# An antibody Fv against monooxygenase ycnE

The surface covered on ycnE, a monooxygenase from Bacteroidota, was a mostly helical stretch running into a loop and a strand. It mixed hydrophobic side chains with amides and charged groups.

Target sequence: MKVYLTAILKAVPAHREEVLALLLEMVEASRKEEVCIQYDLHQVNSDENQFIFYEIWEDQAGLDAHNQQPYIVAFGKVAGEKLQETPQIIAMNKIA

Starting Fv: VH: EVQLVQSGAEVKKPGESLKISCKGSGYSLTPYSFGWVRQMPGKGLEWMGLIFLTDSDTEYSPSFQGQVTISADKSITTAYLQWSSLKASDTAMYYCARIDIFFFFRPDSWGQGTLVTVSS VL: DIVMTQTPLSSPVTLGQPASISCRSSQSYLDKDGKYRLSWLQQRPGQPPRLLIYEASKRFSGVPDRFSGSGAGTDFTLKISRVEAEDVGVYYCMQSKGDQYTFGGGTKVEIK

This is the structural model for those sequences.
Amino acid sequence: MKVYLTAILKAVPAHREEVLALLLEMVEASRKEEVCIQYDLHQVNSDENQFIFYEIWEDQAGLDAHNQQPYIVAFGKVAGEKLQETPQIIAMNKIA
Amino acid sequence: EVQLVQSGAEVKKPGESLKISCKGSGYSLTPYSFGWVRQMPGKGLEWMGLIFLTDSDTEYSPSFQGQVTISADKSITTAYLQWSSLKASDTAMYYCARIDIFFFFRPDSWGQGTLVTVSS
Amino acid sequence: DIVMTQTPLSSPVTLGQPASISCRSSQSYLDKDGKYRLSWLQQRPGQPPRLLIYEASKRFSGVPDRFSGSGAGTDFTLKISRVEAEDVGVYYCMQSKGDQYTFGGGTKVEIK
């Protein structure tokens, strides 16, 4: 069963460009994962420090494999310094 | 969600070795590590350290550096806490915790605890 | 060396009445206002700890809204608006800096 999720991140303003660079590296690497169906990064128009991922994974095991990738774990280790607050991670059911 | 199941209670003598385990099961939306916490009888919580399953990177509390070994087996999603030579002062309840890396190392869920009793 | 000091050590309370627990850190870790890294745990008798509040004021999933957290910098408070029998236990504040944690000494909440 596919996993659909949205992740919302708010970068510390002083670190916004560094965060964006890390997120873009994550997009490139994540899209190469066989289990990744979609991995899109957006910047919020009204707040340049806010970034939103829309993600689709083949199944929960695929998402688990993604969360074990070195580049995901490495981002997690620095998130506390680079983000204003903890991310919002929203699991969704596709309706249409 | 991840459930944490720890190995059973242990009764040991000073000088003996011991390795206890914490197995994670279920699924998570975010990456996590395994943390270990000691609670001596009638006392509060003490941070011992954590391990990242991806690379076995281990961070110890200064108070526990060199006193215990934290290790993991990624293939079965299991973390371990190990003593090479137990002391009576190691008598305590030991908890593992799921530490959500994306939520700034938040201890989201906890194992049931493993009671270790070390006495002559 | 961060020391987390909780007061009171014991808080006997009448059912249905509020309880308030304070946690003071010897230093602030965080560049914003200290809110990002402060959590509150509940440990009911004979049970493992349970996360109640993270980021100083955010309730963890499944935590009743009678629990609320506040504070910034070095001073933090956990409030229970109306204490229920199931709220008996020891409450710990906890502060993390990266992958290192410091716990407060605990505050026992009990029914009088």
């Amino acid at each position: 069963m596919k996993v659909y999720l949205t992740a919302i991140l708010k970068a510390v303003p002083a670190h916004r460009e560094e965060v964006l660079a890390l997120l873009l590296e994550m997009v490139e690497a994540s899209r190469k994962e066989e289990v990744c169906i979609q991995y899109d990064l957006h910047q919020v128009n009204s707040d340049e420090n806010q970034f939103i991922f829309y993600e689709i994974w083949e199944d929960q095991a695929g998402l688990d494999a993604h969360n074990q990738q070195p580049y995901i774990v490495a981002f997690g280790k620095v998130a506390g310094e680079k983000l204003q607050e903890t991310p919002q991670i929203i699991a969704m059911n596709k309706i249409a | 969600e991840v459930q944490l199941v720890q190995s059973g209670a242990e009764v040991k003598k000073p000088g003996e070795s011991l390795k206890i385990s914490c197995k994670g099961s279920g699924y998570s939306l975010t990456p996590y590590s395994f943390g270990w916490v000691r609670q001596m009888p009638g006392k509060g919580l003490e941070w011992m350290g954590l391990i990242f399953l991806t690379d076995s990177d281990t961070e110890y509390s200064p108070s526990f550096q060199g006193q215990v070994t934290i290790s993991a087996d990624k293939s079965i999603t299991t973390a371990y806490l190990q003593w090479s030579s137990l002391k009576a002062s190691d008598t305590a309840m030991y908890y593992c915790a799921r530490i959500d890396i994306f939520f700034f190392f938040r201890p989201d869920s906890w194992g049931q605890g493993t009671l270790v009793t070390v006495s002559s | 060396d961060i020391v987390m000091t909780q007061t009171p050590l014991s808080s006997p309370v009448t059912l249905g009445q509020p309880a308030s627990i304070s946690c003071r850190s010897s230093q602030s870790y965080l560049d914003k206002d200290g809110k990002y890294r402060l959590s509150w745990l509940q440990q009911r008798p004979g049970q493992p700890p349970r996360l109640l509040i993270y980021e100083a004021s955010k309730r963890f999933s499944g935590v009743p809204d009678r629990f609320s957290g506040s504070g910034a910098g070095t001073d933090f408070t956990l409030k229970i608006s109306r204490v229920e029998a199931e709220d008996v236990g020891v409450y710990y504040c906890m502060q993390s800096k990266g992958d290192q944690y410091t716990f407060g000494g605990g505050t026992k909440v009990e029914i009088k």

All structures and binding effects described here were predicted by computation, and none was measured. Numbering is sequential along each chain, not by an antibody scheme. Binder residues carry the label VH or VL, and unlabelled residues belong to the target. Each mutant was compared with the parent sequence, meaning the best design up to that point.

## The target loop and its neighbours

In VH T30Y with VL Y36F/R37K, the mutations replaced VH Thr30, which lay against Ile89, and VL Tyr36 and VL Arg37, which hydrogen-bonded to the backbones of Gln84 and Gly80 respectively. The mutant was predicted to bind worse and was dropped. VH Tyr30 still met Ile89, but VL Phe36 only rested on Glu85 and VL Lys37 grazed Gly80. Losing the bonds to the target backbone was a plausible cause, though no mutation was isolated.

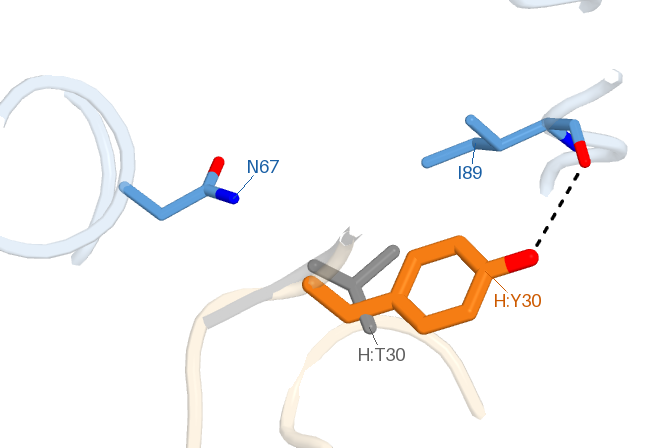
VH T30Y beside Asn67 and Ile89, with the old side chain gray, the new one orange and target residues blue. Dashes in these pictures mark polar contacts in a single prediction; the discussion ignores those that don't recur across predictions.

VH S33A/I101L came with VL D33N/K35L. Of the old residues, only VH Ile101 had a steady contact, with Gly76. This combination was a better predicted binder and became the parent sequence. VL Asn33 hydrogen-bonded to the backbones of Gly80 and Leu83 and leaned on Gln84, while VH Leu101 added Val73. VL Leu35 made only glancing contact, and VH Ala33 had no steady partner. An amide can donate hydrogen bonds to backbone carbonyls where a carboxylate cannot, which may explain part of the gain.

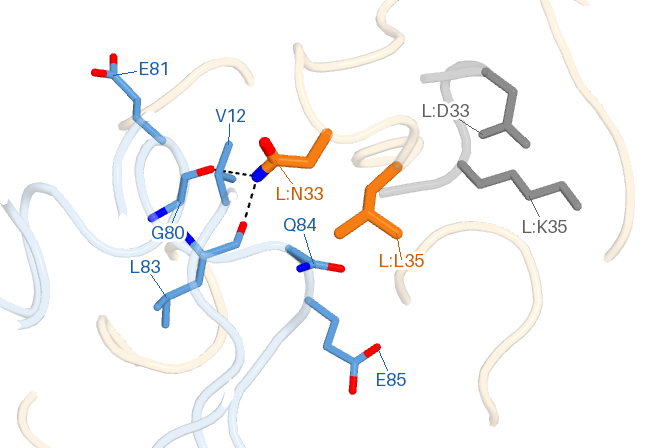
VL D33N/K35L near Gly80, Leu83, Gln84 and Glu85, with the old binder laid onto the new pose.

VH Y27R/P31V/F104L altered a tyrosine lying on Gln60, Ala61 and Asp64, a proline against Asn67 and Ile72, and a phenylalanine among Ala79, Gly80, Leu83, Glu85 and Thr86. It was predicted to be very harmful and was discarded. The Fv could not be placed reliably, so its new contacts were unknown. Removing these rings together may have cost too much fitted surface.

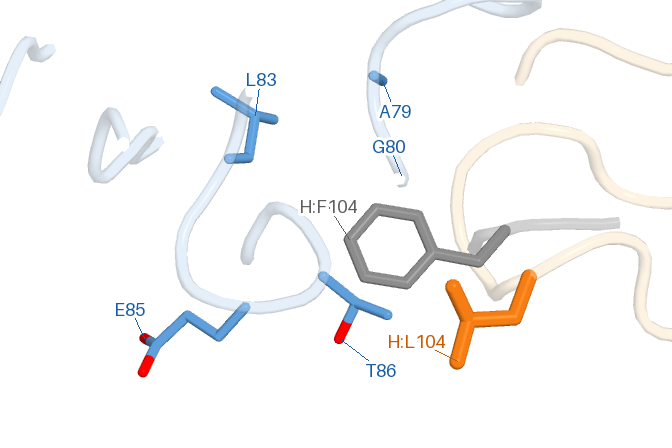
VH F104L with Ala79, Gly80, Leu83, Glu85 and Thr86.

## CDR-H1 and CDR-H2 along the helical stretch

Before VH L29N/Y32L, VH Leu29 touched Ile89 and bonded through its backbone to Asn67, while VH Tyr32 skimmed Asp64 and Gln68. The pair gave a poorer predicted binder, so the parent sequence stood. VH Asn29 kept the backbone bond and added a hydrogen bond to Gln60 but left Ile89, and the backbone of VH Leu32 bonded to Gln68. The new polar contacts apparently did not repay the packing lost here and nearby.

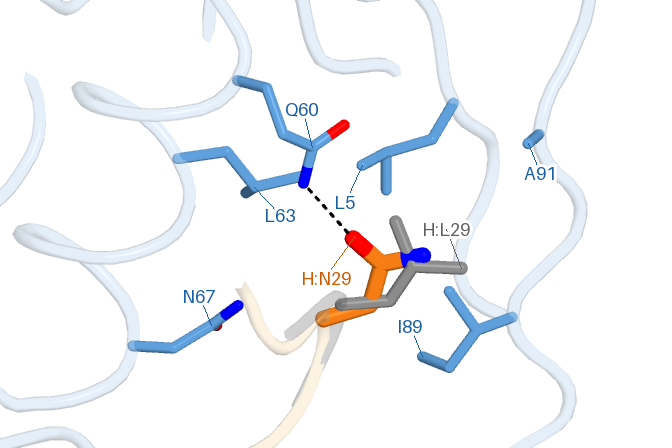
VH L29N among Gln60, Leu63, Asn67 and Ile89.

VH G26I/S28R/L29W was combined with VL N33I. VH Gly26 had brushed Asp64, the VH Ser28 backbone had bonded to Asp64 and Asn67, VH Leu29 had met Asn67 and Ile89, and VL Asn33 had bonded to Gly80 and Leu83. Predicted binding was far worse, and nothing was kept. VH Ile26 reached Asp64, VH Arg28 shifted to Gln60, and VH Trp29 lay against Val3, Leu63 and Ala91. VL Ile33 touched Val12, Leu83 and Gln84 without hydrogen bonding. The added hydrophobic contact seemed a poor exchange for the original bonds.

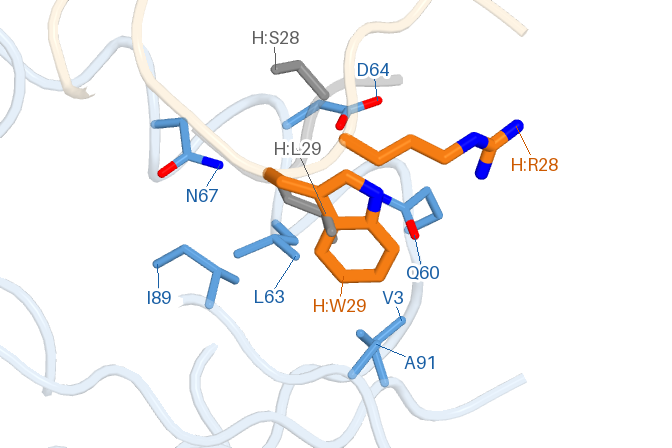
VH S28R/L29W with Val3, Gln60, Leu63, Asp64, Asn67, Ile89 and Ala91.

VH T54G/D108E removed a threonine that hydrogen-bonded to Gln68 and touched Pro70 and Val73, and lengthened an acid with no steady target contact. The mutations were predicted to be helpful, and both were carried forward. VH Gly54 only skirted that patch, and VH Glu108 stayed out of the interface. The framework residue VH Lys74 gained a hydrogen bond to the Gln68 backbone. Glycine may have let its neighbours settle differently, but the contacts did not clearly explain the gain.

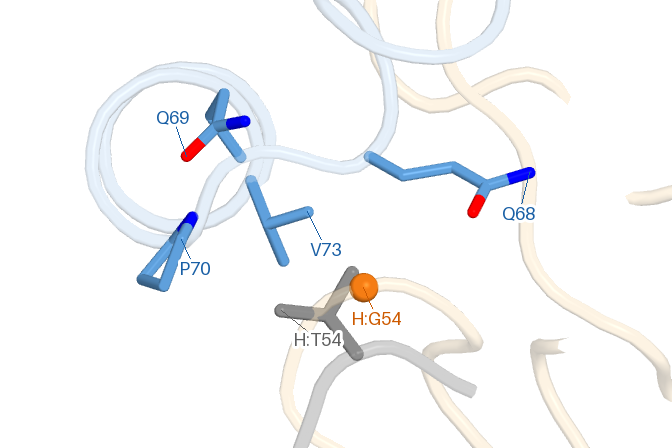
VH T54G beside Gln68, Gln69, Pro70 and Val73.

## CDR-H3 and the VL loops

The single mutation VH F103K replaced a ring resting on Thr86, Pro87 and Ile89. This mutant was predicted to bind better and became the parent sequence. VH Lys103 retained only Thr86. Elsewhere, VL Asn33 gained a bond to the Gln84 backbone, and the VH Ser28 backbone switched from Gln60 to Asn67. The ring appeared dispensable, and a flexible side chain may have eased the fit of neighbouring loops.

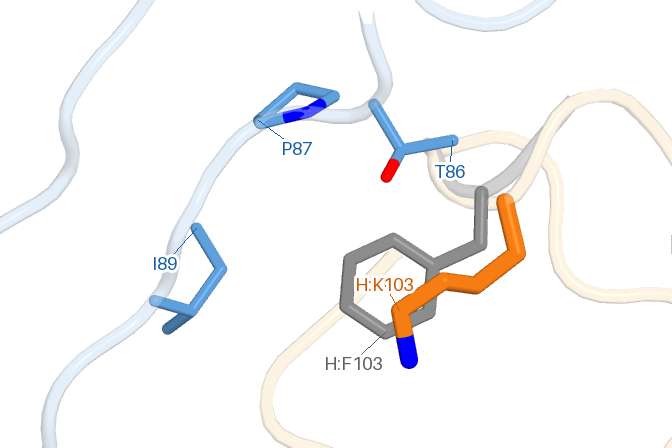
VH F103K with Thr86, Pro87 and Ile89.

VL D99F changed a CDR-L3 aspartate that had no steady contact with the target. It was predicted to be harmful and was not retained. VL Phe99 lay against Lys77, and the contact with Ala79 passed from VH Phe104 to VH Phe102. Losing a negative charge near Lys77 may have outweighed the new packing.

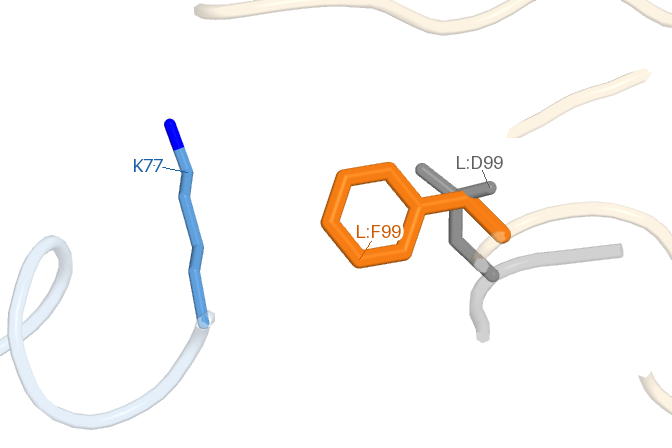
VL D99F beside Lys77.

In VL L30R/D31G/K32S, only the outgoing lysine had a steady partner, Glu81. The result was a better predicted binder, adopted as the parent sequence. VL Ser32 formed hydrogen bonds with Glu81 that involved the backbone of each residue. VL Gly31 just reached Glu81, and VL Arg30 made no lasting contact. A small residue next to a flexible glycine probably let CDR-L1 approach more closely, although the mutations were not separated.

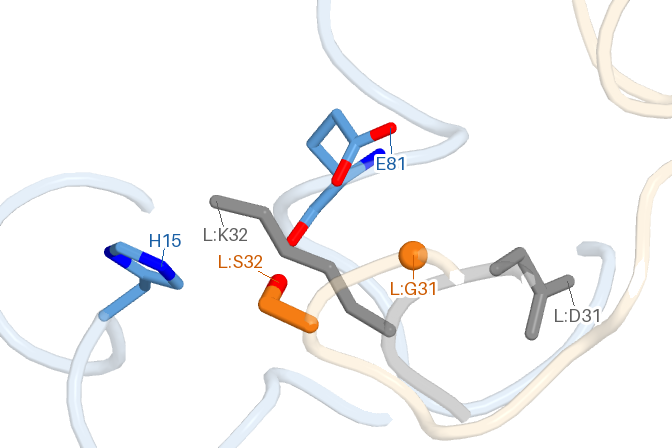
VL D31G/K32S near His15 and Glu81.

## Around Gln68 and across to Gln84

VH T30I/L53V with VL N33H changed VH Thr30, whose backbone bonded to Gln68, VH Leu53, which rested on Gln68, and VL Asn33, which bridged the Gly80 and Leu83 backbones. The mutant was predicted to bind far worse and was set aside. Both new VH residues made only faint contact. VL His33 touched Leu83 and Gln84 but bonded only to Gly80. Weakening both patches at once was the likely cost.

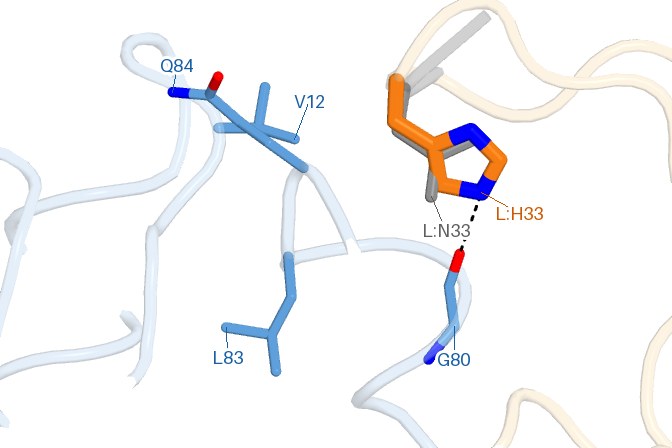
VL N33H with Val12, Gly80, Leu83 and Gln84.

VH S28Y/K103H/F104I was paired with VL S32N. VH Ser28 had bonded to Asp64 and Asn67, VH Lys103 had grazed Thr86, VH Phe104 had spanned its site from Ala79 to Thr86, and VL Ser32 had bonded to Glu81. This was a much poorer predicted binder, and the parent sequence stayed. The VH Tyr28 backbone bonded to Gln60 and Asp64, VH His103 met Thr86, and VL Asn32 engaged Glu81 more fully. VH Ile104, however, barely reached Gly80, making the lost aromatic packing the leading suspect.

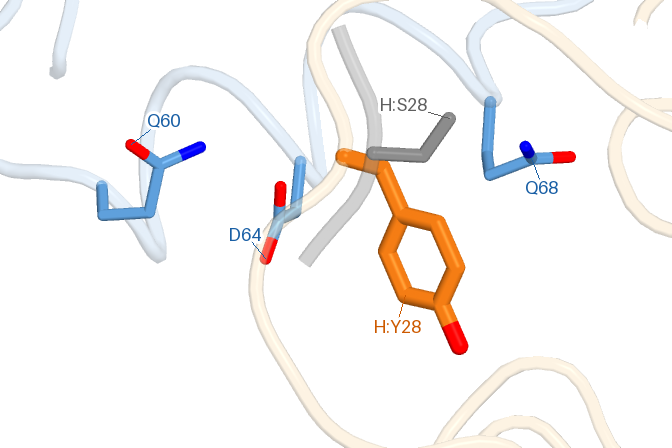
VH S28Y near Gln60, Asp64 and Gln68.

VH F52Y/L53P with VL L35K replaced a phenylalanine on Val73 and Lys77, a leucine on Gln68, and a leucine at the edge of Gln84. The mutations were predicted to be harmless but brought no gain and were not kept. VH Tyr52 held the same partners, while VH Pro53 and VL Lys35 lightly touched Gln68 and Gln84 respectively. Keeping the ring probably preserved the useful packing, and the other positions seemed tolerant.

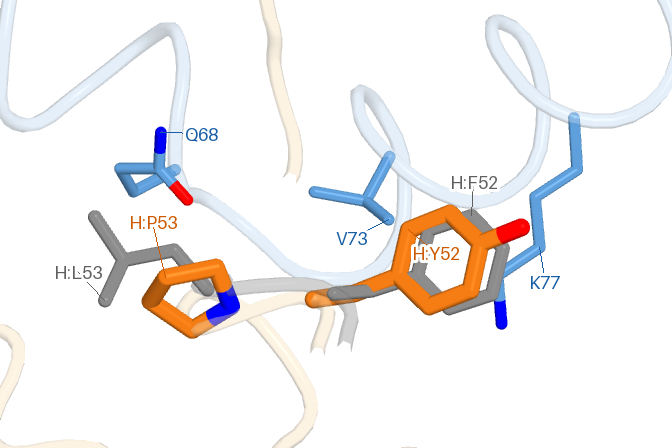
VH F52Y/L53P with Gln68, Val73 and Lys77.

## The VH loops between helix and strand

VH L29V shortened the leucine that touched Ile89 and bonded through its backbone to Asn67. Predicted binding was about the same, and the parent sequence kept leucine. VH Val29 preserved the backbone bond but lost Ile89, suggesting that this side-chain contact contributed little.

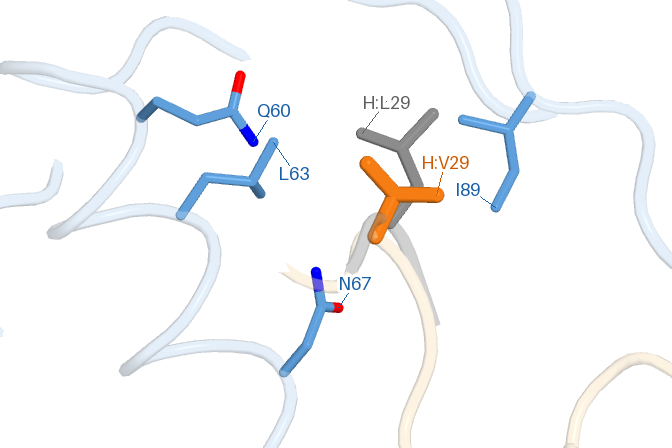
VH L29V among Gln60, Leu63, Asn67 and Ile89.

VH G54T/F102W/F105G came with VL D99F. VH Gly54 had skimmed Gln68, Pro70 and Val73, VH Phe102 had sat on Phe75, Gly76 and Pro87, and VH Phe105 had covered Lys77. VL Asp99 had no steady partner. The mutant was predicted to bind worse and was dropped. VH Thr54 bonded to the Gln68 backbone, and VH Trp102 reached Met26 and bonded to the Ile72 backbone. VH Gly105 lost Lys77, which VL Phe99 now touched. Because VL D99F was unfavorable alone, the loss could not be pinned on the VH mutations.

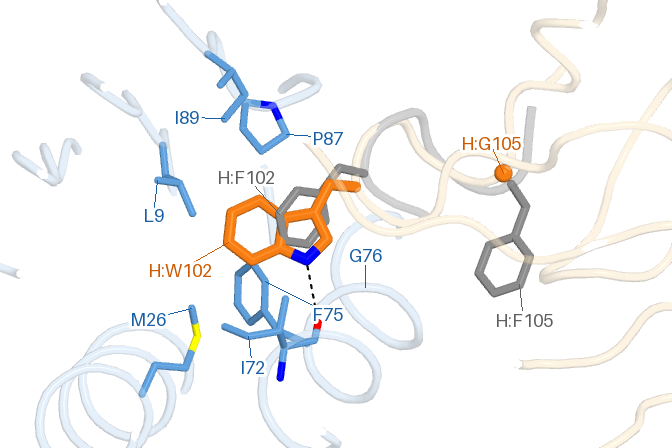
VH F102W/F105G with Met26, Ile72, Phe75, Gly76 and Pro87.

VH G54A/F102W/K103G/F105G changed the same VH residues, with the same prior contacts, plus VH Lys103 at the fringe of Thr86. It was predicted to be very harmful and was rejected. VH Ala54 met Gln68 and Val73, while VH Trp102 lay on Pro87 and Ile89, away from Phe75 and Gly76. VH Gly103 grazed Thr86, and VH Gly105 lost Lys77. The added glycines may have left CDR-H3 too flexible to seat the larger ring.

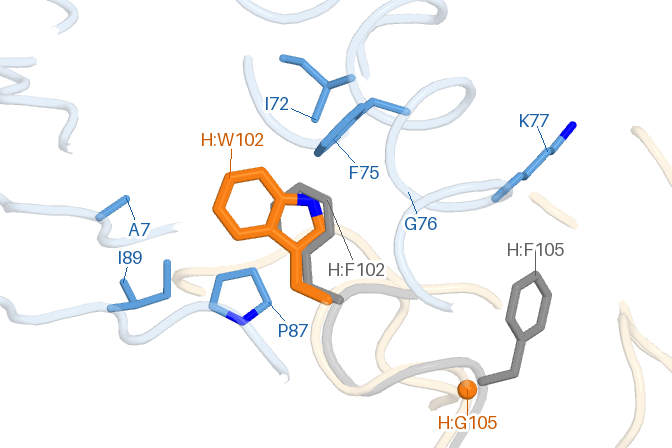
VH F102W/F105G with Phe75, Gly76, Lys77, Pro87 and Ile89.

## The whole interface

The best design carried VH S33A/T54G/I101L/F103K/D108E and VL L30R/D31G/K32S/D33N/K35L. It was predicted to bind far better than the starting Fv, with a confidently modelled interface.

Final Fv: VH: EVQLVQSGAEVKKPGESLKISCKGSGYSLTPYAFGWVRQMPGKGLEWMGLIFLGDSDTEYSPSFQGQVTISADKSITTAYLQWSSLKASDTAMYYCARIDLFKFFRPESWGQGTLVTVSS VL: DIVMTQTPLSSPVTLGQPASISCRSSQSYRGSNGLYRLSWLQQRPGQPPRLLIYEASKRFSGVPDRFSGSGAGTDFTLKISRVEAEDVGVYYCMQSKGDQYTFGGGTKVEIK

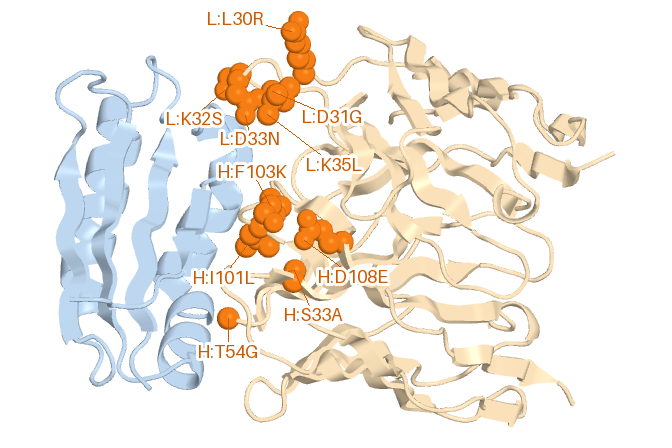
The final complex, with the target pale blue, the binder pale orange and side chains that differ from the start as orange spheres.

The predictions favored a hydrophobic CDR-H3 centre flanked by backbone hydrogen bonds. VH Leu101 and VH Phe102 covered the surface around Gly76, and VH Phe104 fitted where the helix met the loop. Lys77 was held by salt bridges from VH Asp55 and VH Asp57, alongside VH Phe105 and either phenylalanine or tyrosine at VH position 52. On one flank, the CDR-H1 backbone bonded to Asp64, Asn67 and Gln68. On the other, small polar VL Ser32 engaged Glu81, and the VL Asn33 amide bridged Gly80 and Leu83.

The predictions also preferred lysine to phenylalanine at VH position 103, and accepted glycine at VH position 54 and leucine or valine at VH position 29. They disfavored phenylalanine in place of VL Asp99. Every mutant that replaced VH Phe104, VH Phe102 together with VH Phe105, or VL Asn33 was a poorer predicted binder, though each carried other mutations too. The modelled results argued for preserving those rings and that amide, and against adding bulk merely to touch more of the target.